# Side-chain changes in a nanobody against a biotin carboxyl carrier protein

The target is the biotin carboxyl carrier protein subunit of acetyl-CoA carboxylase from Eubacteriales: MAIPVNSPMVGRLISINVQVGDQVKENDPVAALEAMKMEVKIYSPASGAVKEIKAAPGEVVSPDTVILTLE

The starting binder is a 118-residue nanobody: ELQLVESGGGLVQAGGSLTVSCAASGFTFSTFMMGWSRQAPGKERELVAYITNRGDTEYEDTVKGRFTISRDNAKNTLYLQMNSLKPEDTAMYYCARLASGGYERPYWGQGTQVTVSG

Modelled complex:
Amino acid sequence: MAIPVNSPMVGRLISINVQVGDQVKENDPVAALEAMKMEVKIYSPASGAVKEIKAAPGEVVSPDTVILTLE
Amino acid sequence: ELQLVESGGGLVQAGGSLTVSCAASGFTFSTFMMGWSRQAPGKERELVAYITNRGDTEYEDTVKGRFTISRDNAKNTLYLQMNSLKPEDTAMYYCARLASGGYERPYWGQGTQVTVSG
């Protein structure tokens, strides 16, 4: 079952710092967005392998936006 | 019910210090990334600092070195210690519960006013 990684708030995605297949640990920073004049890191909610990247740098994201999934 | 209640704002002279607090209830405080934002008259709200559930902190560039965000998970309380205050720091300061990788939407408190004179 895939675990979604969502944005913590509305912002513009700056970077995705992992690739499909990478192993991440809970609380690893995996992406960054710009929100409210500050760079905000997006942290993994769990340990697992990156299954799919679902958003791209430059996109506007929100808490409803799945950035990537873990398995 | 979910509540974020800010307190500790007031009038302070430039160069002074102030601590604002946010009492949280109605959710599992220790599992959320928390933050402070501020809004000055005529300006958009801006994020000032955040702290992860693990205690990692990040700061907006103009407050780095002057402000310290902290949390006390046993008391469900978020803090912002503000030192070396400048008139430019005058704003309404808002406590925020940020999403921690799920579908939870950000939630903002009612705010506490900080006014820096001089």

The site spans strands and loops. The nanobody's framework meets target Met36, Lys37 and Met38. Among its binding loops, CDR2 lies against target Asn27, Met38, Val40, Lys41 and Tyr43, CDR1 touches Pro8, and CDR3 reaches Asn6, Pro8, Met9 and Pro63.

Every structure and outcome here is computed, with no binding measured. Numbering is sequential along each chain, not an antibody scheme. Each step changes the binder and is compared with the parent sequence, the best design so far.

## Step 1: Met33Lys

Problem. Met33 in CDR1 rests against target Pro8. Identify the impact of Met33Lys on predicted binding strength.

Solution. Predicted binding strength decreases, and Met33 stays. No reliable pose emerges, but a charged amine plausibly suits the nonpolar proline ring less well than methionine does.

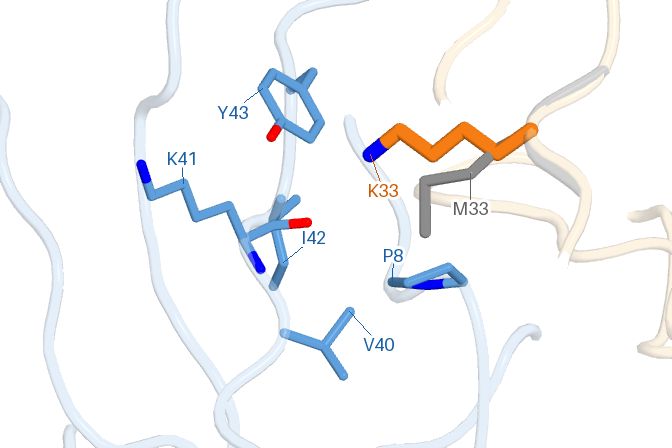
Met33Lys overlaid on the parent's pose, with the old side chain gray, the new one orange, and target Pro8, Val40, Lys41, Ile42 and Tyr43 blue. These views use one predicted model apiece and draw its polar contacts as dashes; a bond that most other predictions lack is treated as absent in the text.

## Step 2: Met33Gln

Problem. Glutamine is neutral and about as long as the methionine touching target Pro8. Evaluate Met33Gln: better predicted binder, worse, or equivalent?

Solution. A far worse predicted binder, so the change is dropped. Its placement is uncertain. Since a neutral amide also loses, the trouble may be polarity in general.

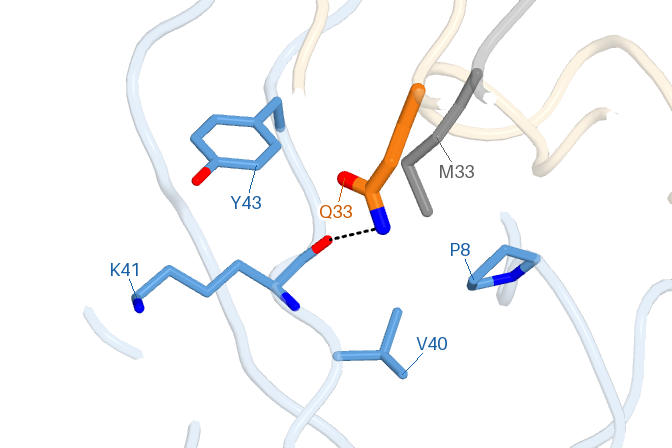
Met33Gln with target Pro8, Val40, Lys41 and Tyr43.

## Step 3: Glu58Leu + Glu104Phe

Problem. Glu58 in CDR2 forms a salt bridge with target Lys41, while Glu104 in CDR3 grazes target Pro63. Is this binder improved by Glu58Leu + Glu104Phe?

Solution. It appears not; predicted binding worsens greatly, with no dependable pose, and both glutamates stay. Leucine cannot form the salt bridge, but either change could be responsible.

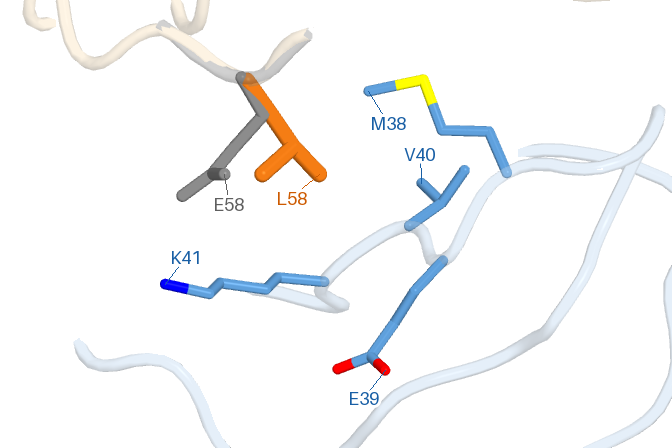
Glu58Leu overlaid on the parent's pose, with target Met38, Glu39, Val40 and Lys41.

## Step 4: Tyr50Gly

Problem. Tyr50 in CDR2 lies against target Met38 and Val40 and hydrogen-bonds to the backbone of target Lys41. Determine whether Tyr50Gly retains, exceeds, or falls short of the parent sequence's predicted binding.

Solution. It falls far short and is discarded. The complex is poorly defined. Glycine has no side chain, so it presumably forfeits both the packing and the hydrogen bond.

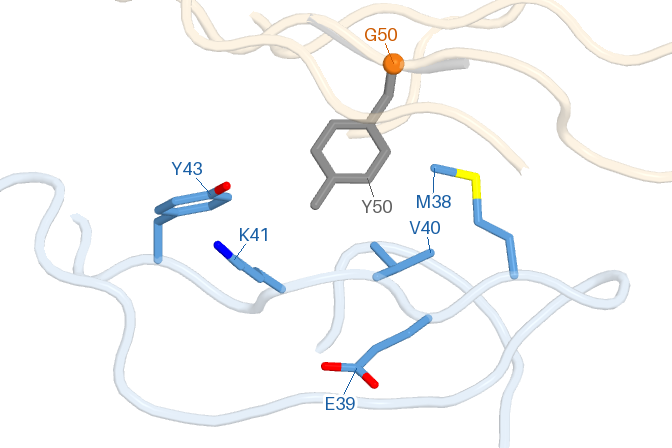
Tyr50Gly overlaid on the parent's pose, with target Met38, Val40, Lys41 and Tyr43.

## Step 5: Ala99Val + Arg105Phe

Problem. In CDR3, Ala99 sits against target Pro8, their backbones hydrogen-bonded, while Arg105 has no consistent target contact. Identify the impact of Ala99Val + Arg105Phe on modelled binding strength.

Solution. Modelled binding strength decreases, and neither change is kept. The pose is uncertain. Branched valine might crowd the close backbone approach, though its effect cannot be separated from that of Arg105Phe.

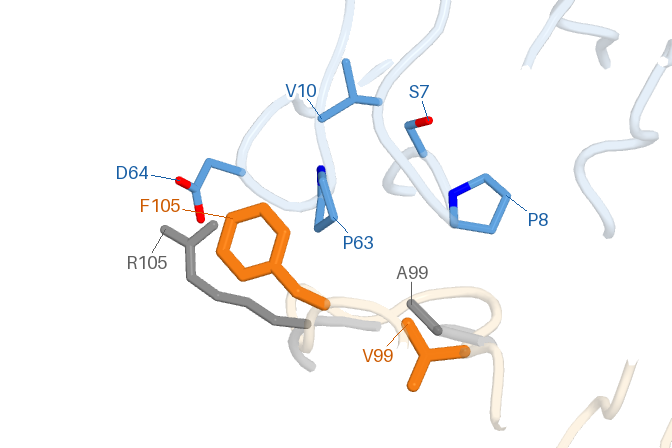
Ala99Val + Arg105Phe with target Ser7, Pro8, Val10, Pro63 and Asp64.

## Step 6: Tyr50Glu

Problem. An acid replaces the tyrosine touching target Met38, Val40 and the Lys41 backbone. Evaluate Tyr50Glu: better predicted binder, worse, or equivalent?

Solution. A far worse predicted binder, with no settled placement; Tyr50 stays. A carboxylate is probably costly to bury against methionine and valine, and it lacks the ring's broad surface.

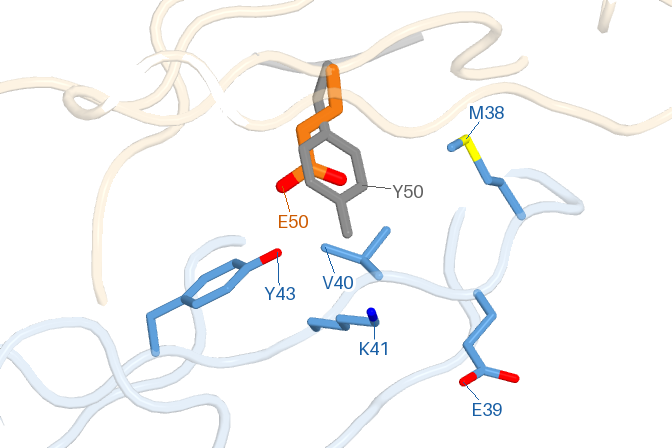
Tyr50Glu overlaid on the parent's pose, with target Met38, Glu39, Val40 and Lys41.

## Step 7: Pro106Glu

Problem. Pro106 in CDR3 nestles against target Met9 and Pro63. Is this binder improved by Pro106Glu?

Solution. It appears so; predicted binding improves, and Glu106 enters the parent sequence. It gives up target Pro63, keeps Met9, and adds packing against Val10 and a hydrogen bond to that residue's backbone. The likely advantage is that glutamate's methylenes can cover nonpolar surface while its tip accepts a hydrogen bond.

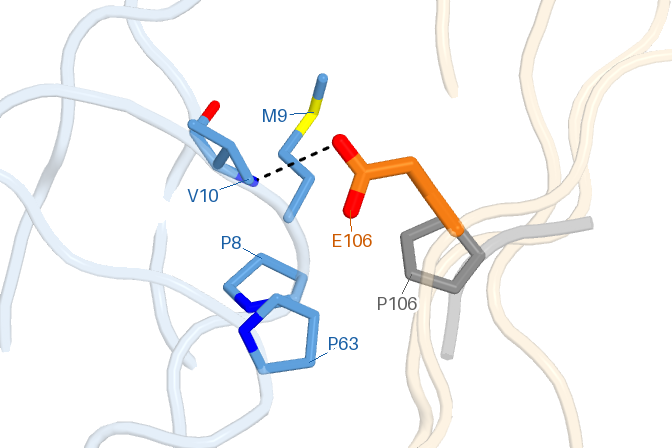
Pro106Glu with target Pro8, Met9, Val10 and Pro63.

## Step 8: Tyr50Met

Problem. Methionine offers a flexible nonpolar chain where Tyr50 meets target Met38, Val40 and Lys41. Determine whether Tyr50Met retains, exceeds, or falls short of the parent sequence's predicted binding.

Solution. It falls far short and is set aside. No trustworthy pose results, but hydrophobicity alone seems insufficient without tyrosine's shape and hydroxyl.

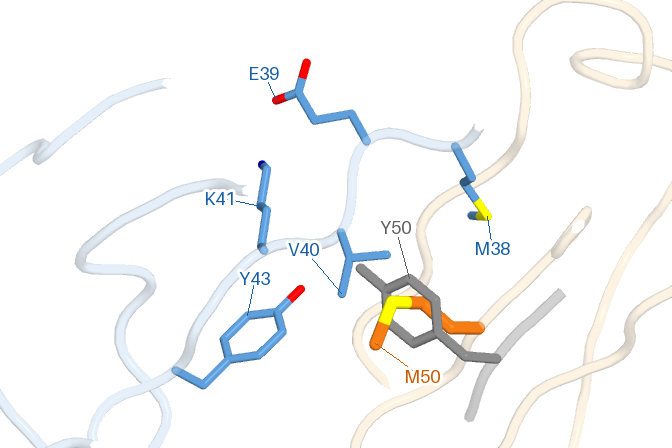
Tyr50Met with target Met38, Val40, Lys41 and Tyr43.

## Step 9: Tyr59Leu

Problem. Tyr59 in CDR2 only brushes target Met38. Identify the impact of Tyr59Leu on predicted binding strength.

Solution. Predicted binding strength increases, and Leu59 is carried forward. The smaller side chain touches target Met38 just as lightly, while binder Glu106 loses its packing against target Val10. These contacts do not explain the gain.

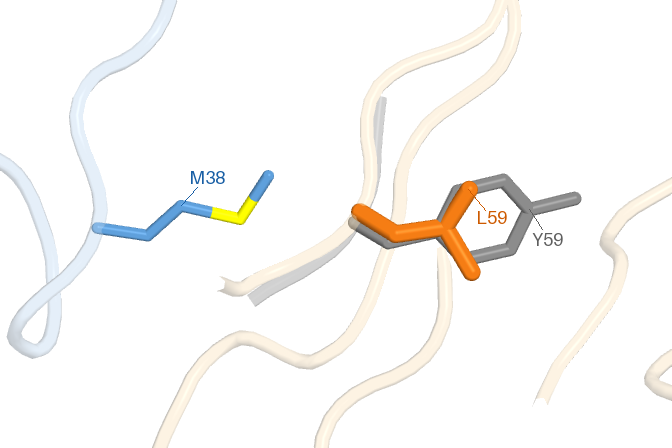
Tyr59Leu with target Met38.

## Step 10: Glu104Phe

Problem. Glu104 in CDR3 makes only glancing contact with target Pro63. Evaluate Glu104Phe alone: better predicted binder, worse, or equivalent?

Solution. A far worse predicted binder, so Glu104 stays. The ring merely skims target Pro8 and Pro63, leaving the large loss unexplained. This change may also have contributed in step 3, so that result cannot be pinned on Glu58Leu.

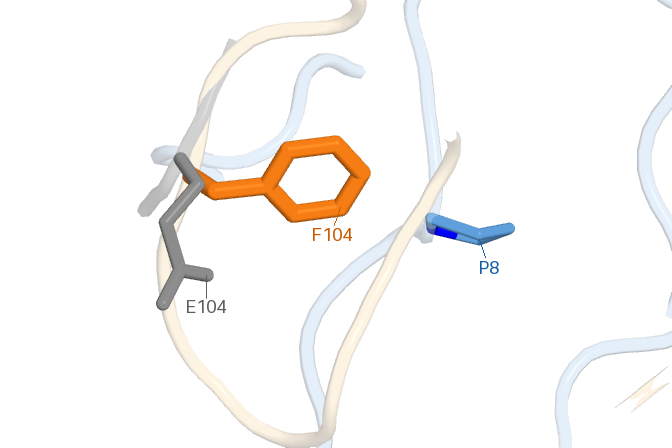
Glu104Phe with target Pro8.

## Step 11: Glu106Pro

Problem. In the current parent sequence, Glu106 leans on target Met9. Is this binder improved by the reversion Glu106Pro?

Solution. It appears not; predicted binding worsens sharply, and Glu106 stays. Proline again meets target Met9 and Pro63, and binder Arg105 gains a salt bridge with target Asp64. These apparently do not compensate, perhaps because proline lacks glutamate's polar reach.

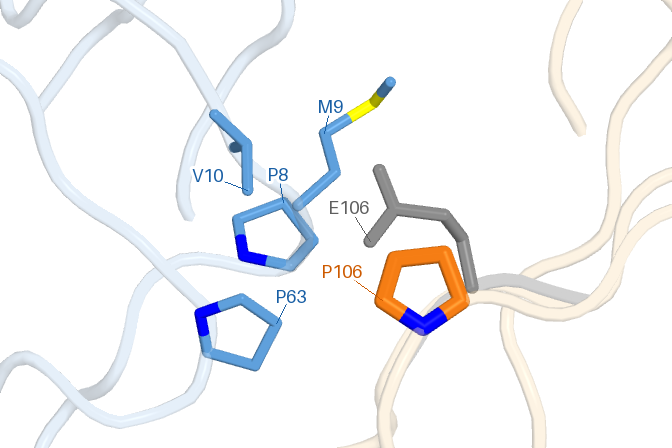
Glu106Pro with target Pro8, Met9, Val10 and Pro63.

## Step 12: Glu106Asp

Problem. Aspartate has the charge of Glu106, which touches target Met9, but is one methylene shorter. Determine whether Glu106Asp retains, exceeds, or falls short of the parent sequence's predicted binding.

Solution. It falls far short and is not kept. Asp106 scarcely reaches target Met9, suggesting that the charge is of little use without the length.

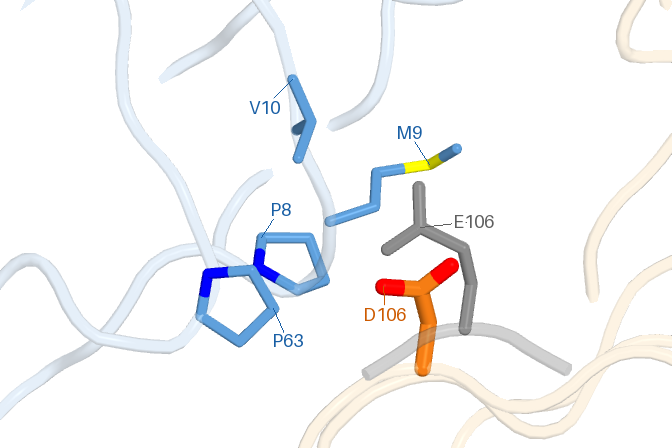
Glu106Asp with target Pro8, Met9, Val10 and Pro63.

## Step 13: Tyr50Phe

Problem. Tyr50 covers target Met38 and Val40 and bonds to the Lys41 backbone through its hydroxyl. Identify the impact of Tyr50Phe on computed binding strength.

Solution. Computed binding strength decreases greatly, and Tyr50 stays. The variant cannot be placed reliably. Only the hydroxyl is removed, so its hydrogen bond is probably important, consistent with the losses for glycine, glutamate and methionine.

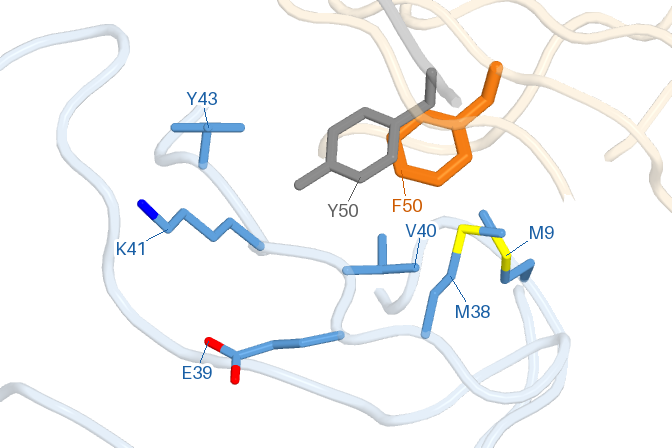
Tyr50Phe with target Met9, Met38, Val40, Lys41 and Tyr43.

## Step 14: Ala99Phe + Glu106Tyr

Problem. Ala99 now touches target Pro63 as well as its backbone partner Pro8, and Glu106 contacts target Met9. Evaluate Ala99Phe + Glu106Tyr: better predicted binder, worse, or equivalent?

Solution. A far worse predicted binder, lacking a clear pose; both changes are dropped. The rings may overcrowd CDR3 against the target's loops, but neither can be blamed individually.

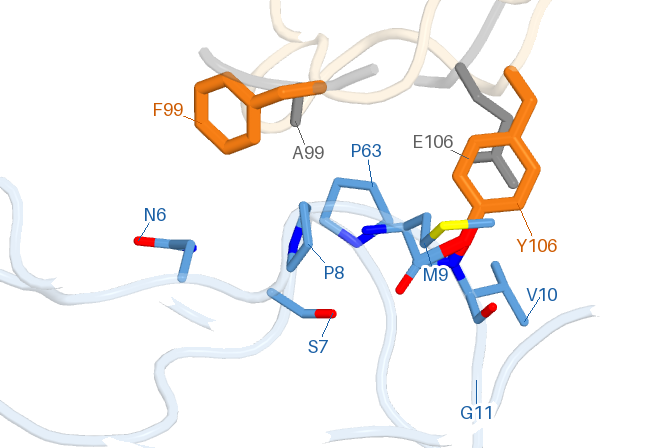
Ala99Phe + Glu106Tyr with target Asn6 through Gly11 and Pro63.

## Step 15: Glu106Trp

Problem. Tryptophan brings a broad aromatic surface to where Glu106 meets target Met9. Is this binder improved by Glu106Trp?

Solution. It appears not; predicted binding is much worse, and Glu106 stays. Trp106 still lies against target Met9, but framework Glu46 loses its packing and salt bridge with target Lys37. The bulky ring may shift the binder enough to disturb another part of the interface.

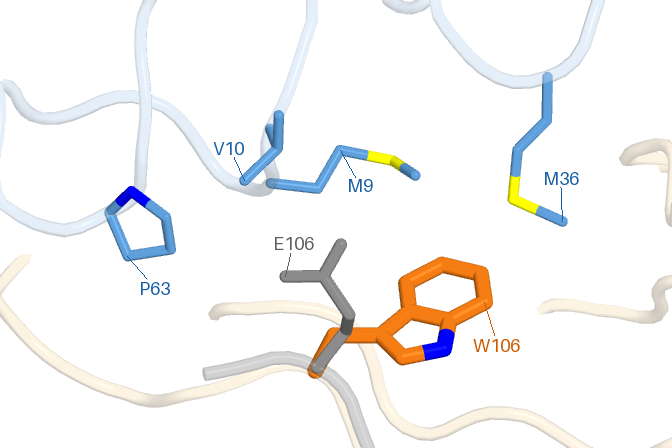
Glu106Trp with target Met9, Val10, Met36 and Pro63.

## Step 16: Arg54Tyr + Tyr103Arg

Problem. Arg54 in CDR2 touches target Asn27. Tyr103 in CDR3 rests on target Asp64 and shares a backbone hydrogen bond with target Pro63. Determine whether Arg54Tyr + Tyr103Arg retains, exceeds, or falls short of the parent sequence's predicted binding.

Solution. It exceeds it, and both changes are carried forward. Tyr54 lies against target Glu26 and Asn27 and hydrogen-bonds to Glu26, while binder Asp56 gains a hydrogen bond to target Asn27. Arg103 packs against target Pro63 without the backbone bond. The richer polar network around CDR2 is a plausible cause, though neither change is tested alone.

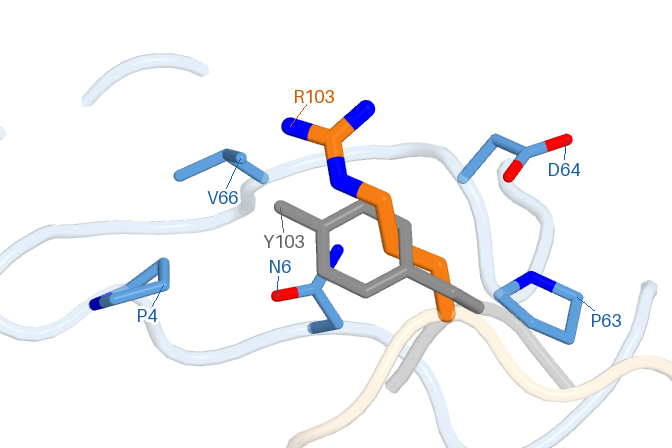
Tyr103Arg with target Pro4, Asn6, Pro63, Asp64 and Val66.

## Step 17: Gly101Tyr

Problem. Gly101 in CDR3 has faint contact with target Asn6. Identify the impact of Gly101Tyr on predicted binding strength.

Solution. Predicted binding strength is essentially unaffected, and the parent sequence keeps Gly101. Tyr101 reaches target Pro45, but binder Met33 loses its packing against target Pro8. The gain and loss may cancel.

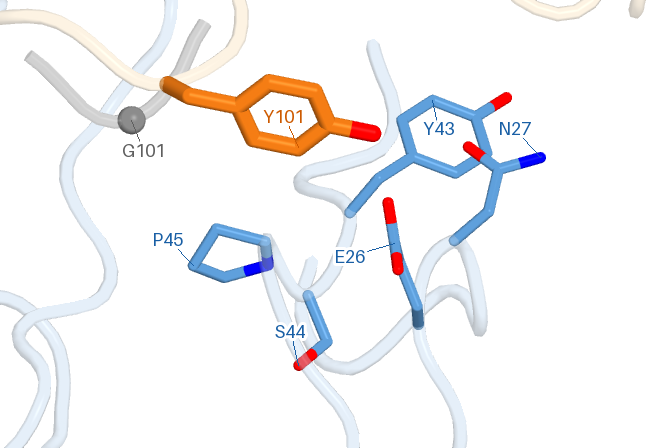
Gly101Tyr with target Glu26, Asn27, Tyr43, Ser44 and Pro45.

## Step 18: Tyr54Ser + Arg103Phe

Problem. Tyr54 engages target Glu26 and Asn27, and Arg103 rests on target Pro63. Evaluate Tyr54Ser + Arg103Phe: better predicted binder, worse, or equivalent?

Solution. A worse predicted binder, so neither change is kept. Ser54 hardly reaches target Asn27, which also loses its hydrogen bond with binder Asp56. Phe103 only grazes target Pro63 and Asp64. Looser contact at either position could account for the decline.

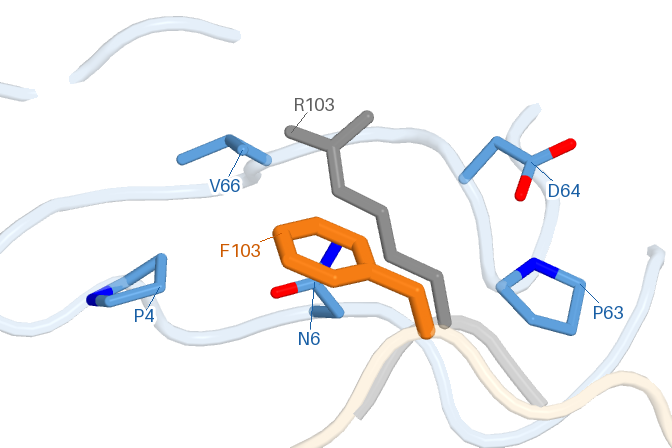
Arg103Phe with target Pro4, Asn6, Pro63, Asp64 and Val66.

## Step 19: Glu106Asp

Problem. In this parent sequence, Glu106 both touches target Met9 and hydrogen-bonds to the backbone of target Val10. Is this binder improved by Glu106Asp?

Solution. It appears not; predicted binding worsens, and Glu106 stays. Asp106 holds no lasting target contact, and binder Met33 comes away from target Pro8. As in step 12, aspartate seems too short.

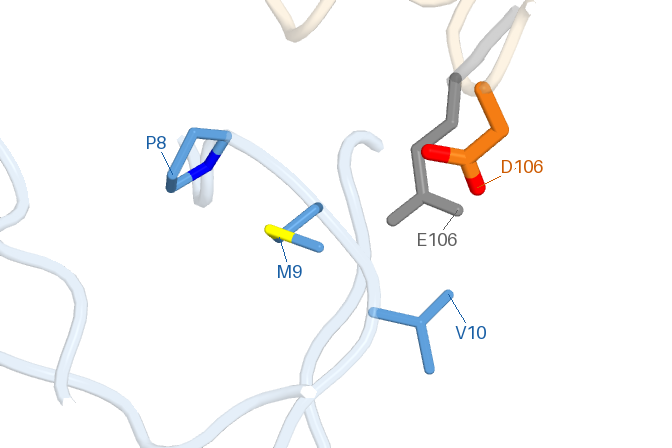
Glu106Asp with target Pro8, Met9 and Val10.

## The resulting design

The best design overall carries Arg54Tyr + Tyr59Leu + Tyr103Arg + Pro106Glu: ELQLVESGGGLVQAGGSLTVSCAASGFTFSTFMMGWSRQAPGKERELVAYITNYGDTELEDTVKGRFTISRDNAKNTLYLQMNSLKPEDTAMYYCARLASGGREREYWGQGTQVTVSG

It is predicted to bind far better than the starting nanobody, with moderate confidence in the modelled interface.

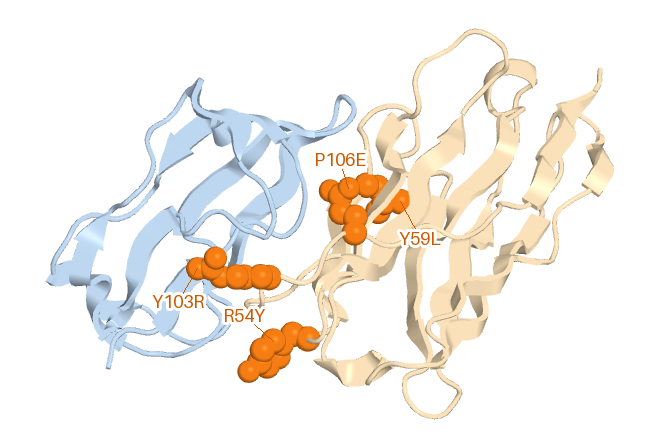
The final complex, with the target pale blue, the binder pale orange, and side chains that differ from the start as orange spheres.

## What this target wants from a binder

The predictions favor side chains that cover nonpolar surface while hydrogen-bonding to the target's backbone. Binder position 50 favors tyrosine, with its ring against target Met38, Val40 and Tyr43 and its hydroxyl at the Lys41 backbone. Position 106 favors glutamate, long enough to lie along target Met9 and reach the Val10 backbone.

Beside target Pro8, nonpolar Met33 is preferred, and probably small Ala99, although that position changes only in pairs. Tyr54 and Arg103 are favored together, the first at target Glu26 and Asn27, the second at target Pro63. Leu59 and Glu104 are preferred to the alternatives tried, for reasons the contacts do not reveal.

The modelled interface also includes framework Arg45, Leu47 and Trp108 around target Met36, and salt bridges from binder Glu46 and Glu58 to target Lys37 and Lys41, respectively. None of these binder residues is changed alone.

The predictions disfavor polar replacements at binder position 33, any of the tested substitutes for Tyr50, phenylalanine at 104, and proline, aspartate or tryptophan at 106. Even conservative changes deserve caution, since removing one hydroxyl at 50 or one methylene at 106 can greatly weaken predicted binding.